# Nanobody design against Immunity protein 40

The target is the bacterial Immunity protein 40.

Target sequence: MQALELAKYDKILILGGDILSERNGSLIYAYQLWGDEFQYLNWYCDKLKNENNENYLKRSLNVAKEAIINAKIISEQLNKKCLIVFITD

Starting nanobody, numbered sequentially along the chain: QVKLQESGGGLVQPGESLTLSCAVSVRISDLNVVGWYRQAPGKQREMVASITSQGIGFYLDSVKGRFTVSRDNTKNTVKLQMNSLKPEDTAIYYCNAATVIDDEVEHYWGQGTQVTVSS

Co-folded model of the target and the binder:
């Protein structure tokens, strides 16, 4: 969450992100370990046709926040590691 | 304050079914994950079945295919359908809700309801 606050303050655009987990010391996509039904947690946020840069920035941060919150809760309940990789511009 | 109240526990024979229900005092759509944990005598509490706000259910391996978690946003309830019950399913079952507050996962718990499957 602190990284999202810094991105908002510095106007850093978040294009998407990957939710990762760990198996035997190696990073893999979380859905490969948690279940394919969680593939939606990996997200992307493309600009809409008539969206200005300010609105796109706000929407990109909100989309990222929702994905991170859900990934954090799910990983805790499954007792699995959770790492988040942001894709920025 | 989130309050959770379980119902539907009881004594059953192996192979029988039970439905647990949990009434939630807040809009269930405001909670990120809701579900069920259980604790058997001498064991640690374990997640049994949970359902996300997107409707994705996930389960303890030993109950997959036998148990189904569901949510009813209209009635503000979470249900656990337990089929083909076995003596090893005997436990106190707790309703649970989870959300994130200030970058930490917060859990809310019911009082628990006893499920006993006779051997």
């Amino acid at each position: 969450m602190q990284a999202l606050e810094l991105a908002k303050y510095d106007k850093i655009l978040i294009l998407g992100g990957d939710i990762l987990s760990e198996r035997n010391g190696s990073l893999i996509y979380a859905y490969q370990l948690w279940g394919d039904e969680f593939q939606y947690l990996n997200w992307y946020c493309d600009k809409l046709k008539n969206e200005n840069n300010e609105n796109y920035l706000k929407r990109s941060l909100n989309v990222a926040k929702e994905a991170i919150i859900n990934a954090k809760i799910i990983s805790e309940q499954l007792n699995k590691k959770c790492l988040i990789v942001f894709i920025t511009d | 304050q989130v309050k959770l109240q379980e119902s539907g526990g009881g004594l059953v024979q192996p192979g029988e079914s039970l439905t647990l229900s949990c009434a939630v005092s807040v809009r269930i759509s405001d909670l990120n994950v809701v579900g069920w944990y259980r604790q058997a005598p001498g064991k640690q509490r374990e997640m049994v079945a949970s359902i996300t706000s997107q409707g994705i259910g996930f389960y303890l391996d030993s109950v997959k295919g036998r148990f189904t978690v569901s949510r009813d946003n209209t009635k503000n309830t979470v249900k656990l359908q337990m089929n083909s019950l076995k003596p090893e399913d005997t436990a106190i079952y707790y309703c649970n809700a989870a959300t994130v507050i200030d970058d930490e996962v917060e859990h809310y718990w019911g009082q628990g309801t006893q499920v006993t499957v006779s051997s």

All structures and binding outcomes here are predictions from modelled interfaces, not measurements.

## 1. H107L

H107L is expected to weaken binding. In the parent, CDR3 residue H107 packs against target E76 and hydrogen-bonds to it. Leucine cannot make that bond, which may explain why the candidate has no reliable pose. The starting design remains the parent.

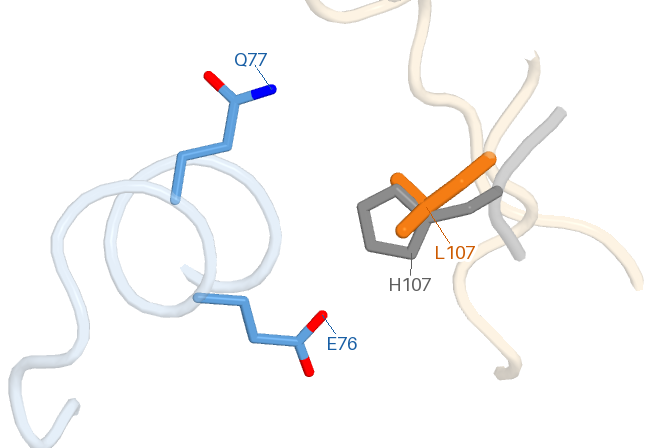
H107L beside target E76 and Q77, with the old side chain gray, the new one orange and target residues blue. Throughout, dashed lines are the polar contacts of just the one model drawn; the discussion ignores those that don't recur across predictions.

## 2. F58Y, A98Y, H107N

The F58Y, A98Y, H107N candidate looks like a large step backward in the model. The parent's F58, in CDR2, lies against target F38, I74, Q77 and L78, while its small A98 touches target I73. Tyrosine at 98 could crowd the helix, but with no dependable pose, no single swap can be blamed.

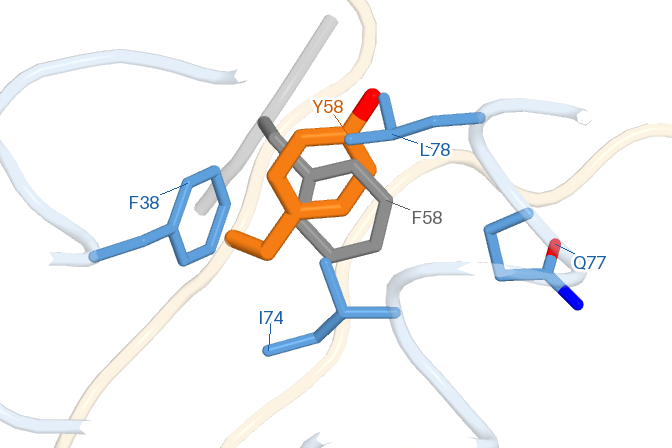
F58Y with target F38, I74, Q77 and L78.

## 3. N32D

N32D is predicted to be detrimental to binding. CDR1 residue N32 packs on target I69 and I73 and hydrogen-bonds to target N70. Aspartate keeps the shape but loses a hydrogen-bond donor and brings negative charge to a hydrophobic patch, a plausible reason the complex becomes uncertain.

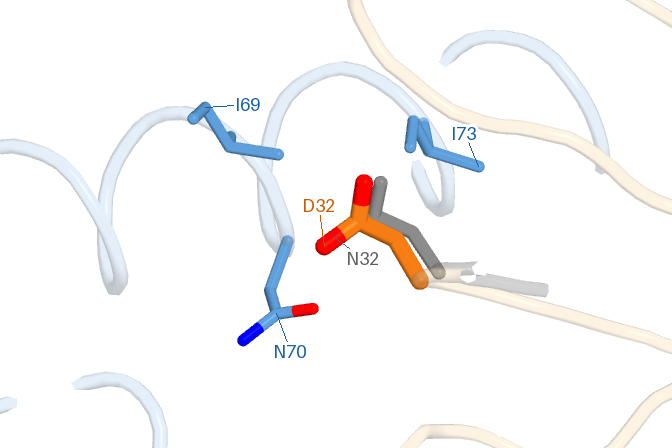
N32D with target I69, N70 and I73.

## 4. N32D, T52S, I56S

The swaps are N32D, T52S and I56S. Predicted verdict: a large loss. In the parent's CDR2, T52 touches target I74, and I56 covers target E37, F38 and Y40. Serines offer less packing surface, which may compound the cost of N32D, though no trustworthy pose emerges to check.

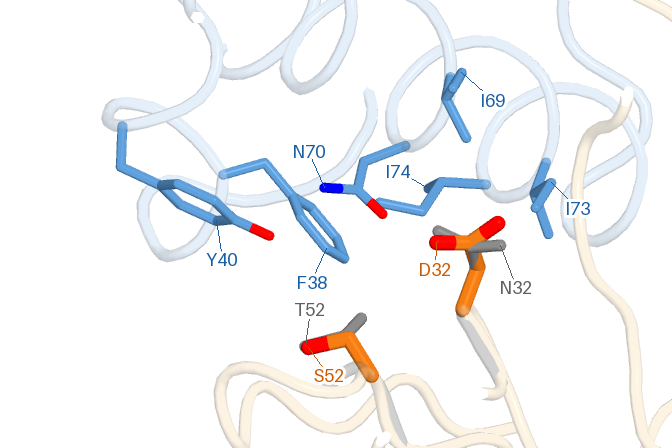
N32D and T52S, laid onto the parent's pose, with target F38, Y40, I69, N70, I73 and I74.

## 5. N32I, V33L, H107S

With N32I, V33L and H107S, recognition of the target is expected to deteriorate sharply. The swaps remove the amide that bonds to target N70, enlarge the side chain resting on target I73, and shorten the one reaching target E76. The model cannot place this candidate, so their contributions stay unresolved.

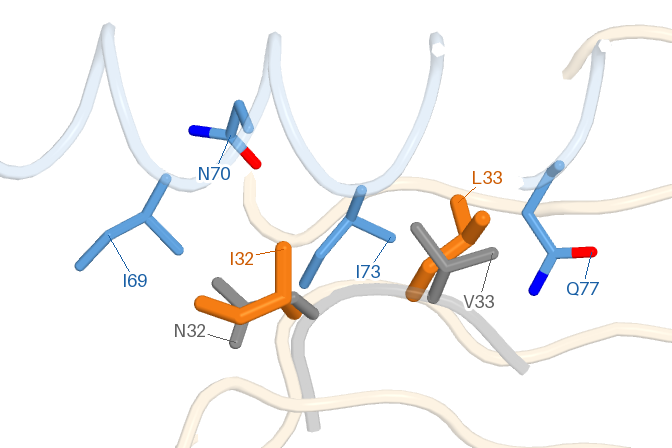
N32I and V33L with target I69, N70, I73 and Q77.

## 6. I56N

I56N is modelled as an affinity-enhancing change. Where isoleucine touched target E37, F38 and Y40, asparagine keeps only Y40. Binder Q54 also leaves target Y40, and binder F58 leaves target L78, but framework K64 gains a salt bridge to target E37. A polar residue may suit this acidic edge better. The candidate becomes the parent.

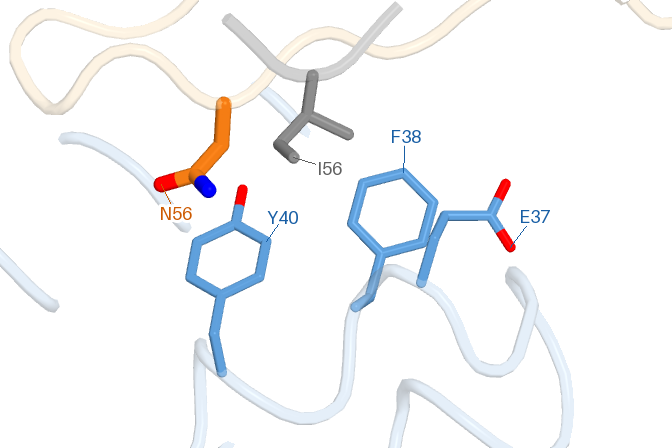
I56N with target E37, F38 and Y40.

## 7. F58Y

F58Y probably weakens binding, according to the model. The ring keeps target F38 but trades I74 and Q77 for E37 and L78. Binder M47 now packs on target Q77, while binder S50 loses its hydrogen bond to that residue. The added hydroxyl seems to shift the ring without enough compensation, and the parent stands.

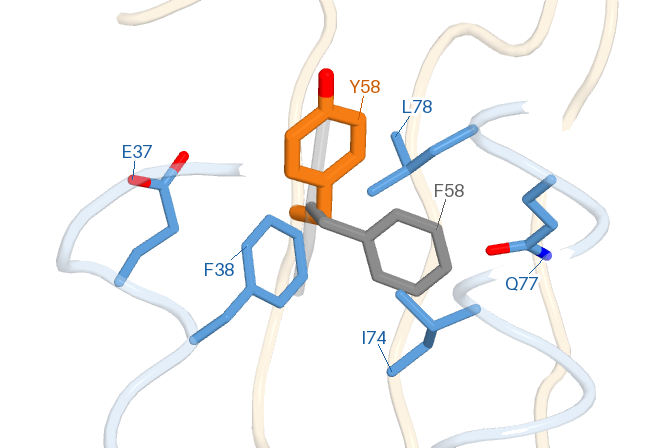
F58Y with target E37, F38, I74, Q77 and L78.

## 8. S50N, T52N, F58Y

Together, S50N, T52N and F58Y look like a major predicted setback. The parent's S50 bonds to target Q77, and its T52 only grazes target Y40, N70 and I74. Enlarging all three CDR2 side chains might crowd this surface, but the pose is too uncertain to tell.

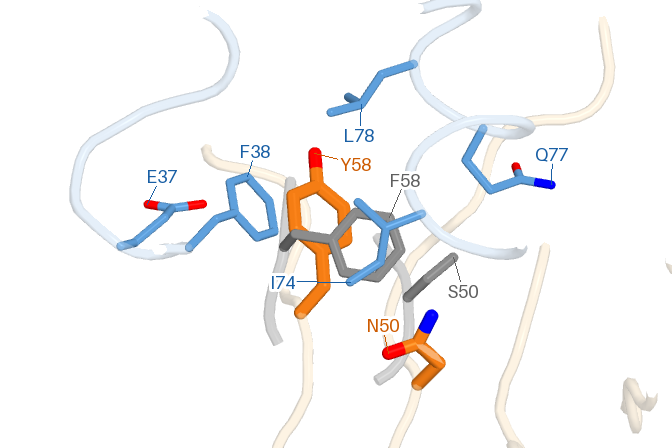
F58Y and S50N with target E37, F38, I74, Q77 and L78.

## 9. N32H, T52N, G57A

N32H, T52N and G57A are predicted to harm binding. Binder H32 keeps target I69 but loses I73, N52 settles on target N70, and position 57 stays clear of the target. Binder F58 exchanges target I74 and Q77 for L78, and D103 gains a bond to target M1's backbone. Thinner packing around target I73 and I74 may account for the loss.

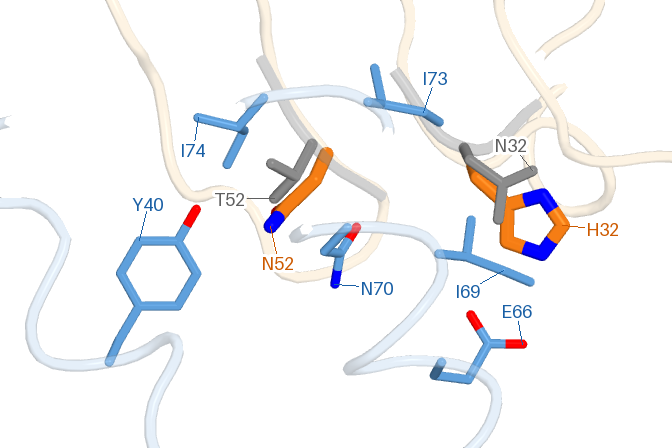
N32H and T52N with target Y40, E66, I69, N70, I73 and I74.

## 10. N32H, S53R, G57A

This candidate carries N32H, S53R and G57A. Predicted verdict: a large gain. Binder H32 holds both target I69 and I73, and R53 replaces serine's hydrogen bond to target E66 with a salt bridge. Binder Q54 gains hydrogen bonds to target E66 and N70, and F58 regains target L78.

Candidate 9 shares N32H and G57A, so the difference lies in adding R53, keeping T52, or both. All three swaps enter the parent.

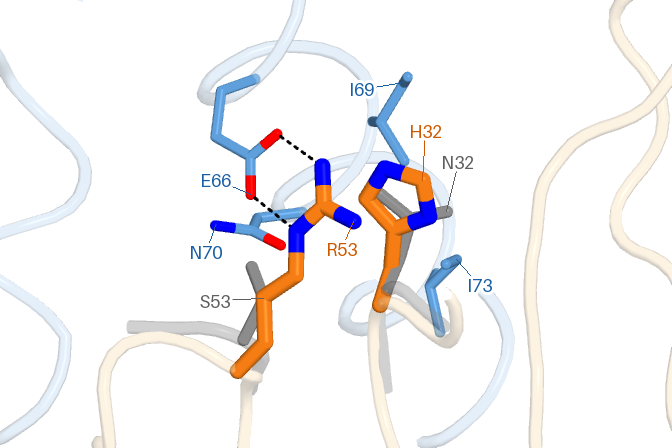
N32H and S53R with target E66, I69, N70 and I73.

## 11. T52N, F58Y, Y59R

With T52N, F58Y and Y59R, recognition should continue about unaltered in the model. Binder Y59 had no steady contact, whereas R59 makes a salt bridge and a backbone hydrogen bond to target E37. Binder Y58 retains only target F38, N52 touches target N70, and M47 picks up target F38, Q77 and L78. The binder loses S50's bond to target Q77 and H107's packing on target E76. These changes apparently cancel, and the parent is retained.

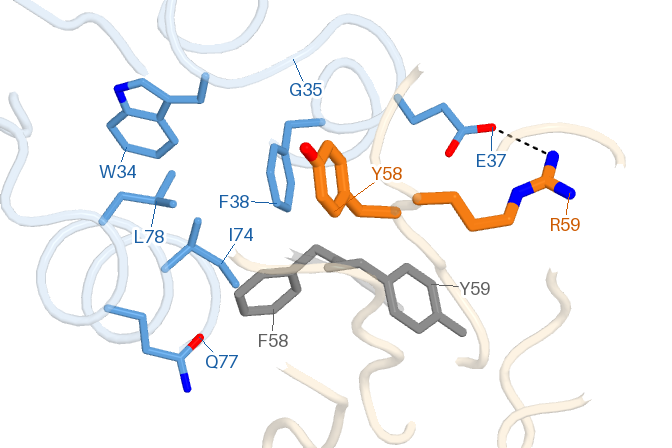
F58Y and Y59R with target W34, G35, E37, F38, I74, Q77 and L78.

## 12. S50G, Q54T, V105G

The S50G, Q54T, V105G candidate is computed to reduce affinity greatly. The glycines remove side chains that bond to target Q77 and pack on target K72, I73 and E76. Threonine is probably too short to copy Q54's bonds to target E66 and N70. No credible pose results.

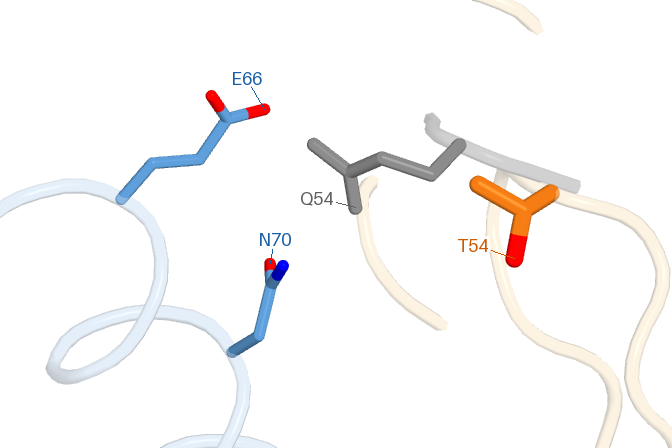
Q54T with target E66 and N70.

## 13. V33G, D103W, V105N

V33G, D103W and V105N are expected to weaken binding severely. Binder G33 loses target I73. In CDR3, W103 moves from target M1 to I68, keeping a backbone bond to target K72, while N105 gives up target I73 and bonds to target E76 and K72's backbone. Binder N56 gains contacts with target F38 and Y40, but Q54 loses its bonds to target E66 and N70. The new contacts seem unable to offset those bonds and the uncovering of I73.

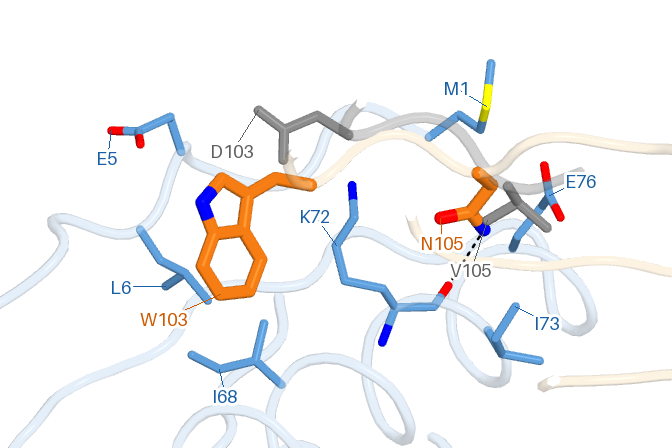
D103W and V105N with target M1, E5, L6, I68, K72, I73 and E76.

## 14. H32K, V100E, V105H

H32K, V100E and V105H look like a large step backward in the prediction. Binder H32 and V100 both cover target I69 and I73, and V105 also touches I73. Charged side chains may suit this hydrophobic patch poorly, though the model finds no firm pose to confirm it.

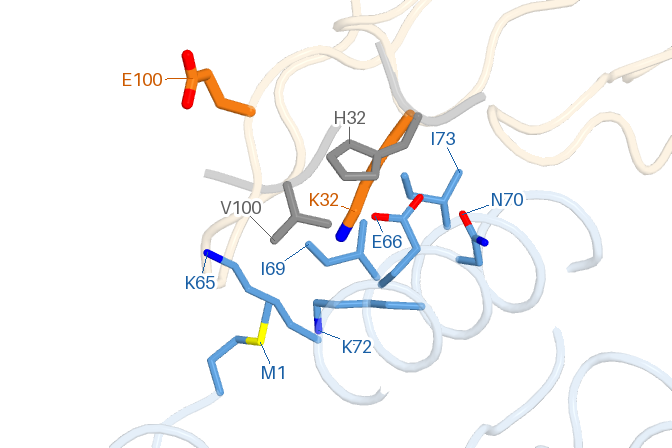
H32K and V100E, laid onto the parent's pose, with target M1, K65, E66, I69, N70, K72 and I73.

## 15. H32N, D103L, E106V

H32N, D103L and E106V are predicted to be unfavorable for binding. Binder N32 still packs on target I69 and I73, L103 preserves the contacts with target M1 and K72, and position 106 remains out of steady contact. The contacts do not explain this loss.

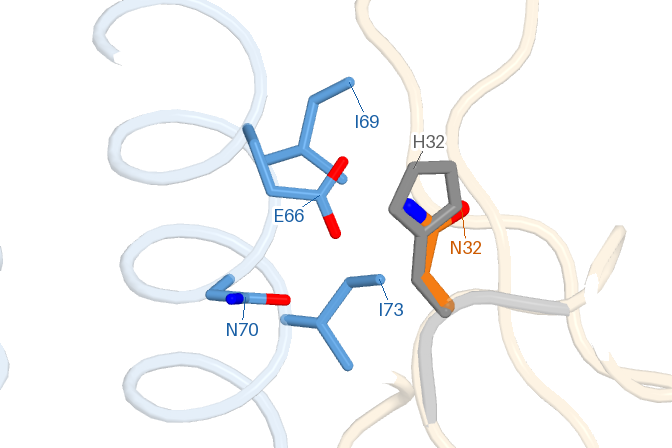
H32N with target E66, I69, N70 and I73.

## 16. F58Y, Y59R, E106Q

Here the swaps are F58Y, Y59R and E106Q. Predicted verdict: a gain. Binder R59 again forms a salt bridge and backbone bond to target E37, while K64 loses its own bridge there. Binder Y58 keeps only target F38, M47 covers target Q77 and L78, and T52 packs on target Y40. The binder loses S50's bond to target Q77 and Q54's packing on target E66.

Compared with candidate 11, keeping T52 or adding E106Q makes the difference, although Q106 has no steady target contact. This candidate becomes the parent.

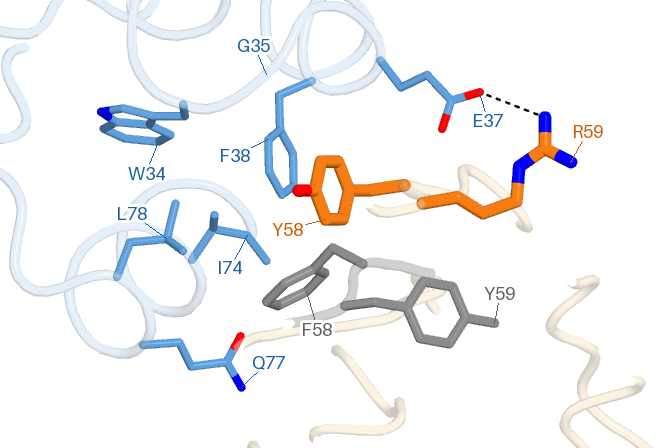
F58Y and Y59R with target W34, G35, E37, F38, I74, Q77 and L78.

## 17. V105H

With V105H, predicted recognition stays about the same. Histidine keeps valine's packing on target K72 and E76, loses target I73 and adds a hydrogen bond to E76. The trade appears even, so the parent keeps V105.

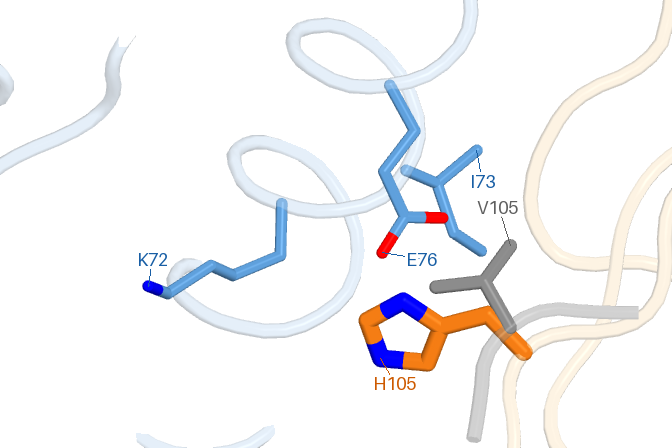
V105H with target K72, I73 and E76.

## Final design

Candidate 16 is the best overall, carrying N32H, S53R, I56N, G57A, F58Y, Y59R and E106Q. Its modelled interface is confident, and it is predicted to bind far better than the starting nanobody.

Final sequence: QVKLQESGGGLVQPGESLTLSCAVSVRISDLHVVGWYRQAPGKQREMVASITRQGNAYRLDSVKGRFTVSRDNTKNTVKLQMNSLKPEDTAIYYCNAATVIDDEVQHYWGQGTQVTVSS

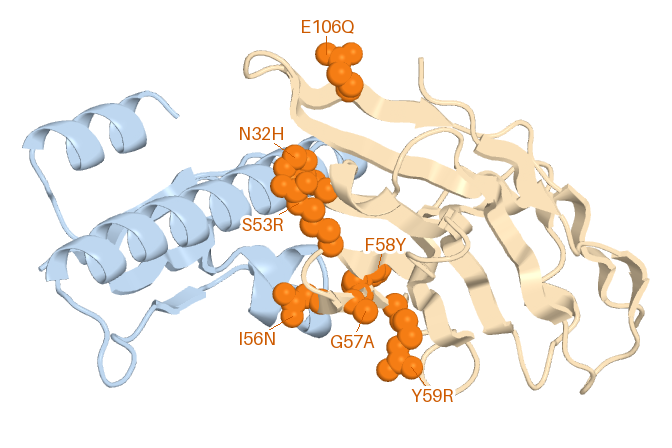
The final complex, with the target pale blue, the binder pale orange and side chains that differ from the start as orange spheres.

## What the target wants

The predictions favor uncharged cover for target I69 and I73, supplied by binder H32, V33, A98, V100 and V105. Around that patch, they favor positive or hydrogen-bonding partners for the target's glutamates: R53 and Q54 for E66, R59 for E37, and H107 for E76. Both arginines arrive with other swaps, so their individual worth is inferred.

Target Y40 is met by binder T52 and N56, with asparagine preferred over isoleucine at 56. Target F38 takes an aromatic ring at binder position 58, although tyrosine helps only as part of a candidate with R59 and Q106. Binder M47 covers target Q77 and L78, and binder Y37 and N96 hydrogen-bond to Q77.

The predictions disfavor aspartate at binder position 32, leucine at 107, and F58Y alone. Less certainly, because the evidence comes from combined swaps, they also argue against replacing T52, shortening Q54, putting glycine at 33, 50 or 105, and placing charge against target I69 and I73.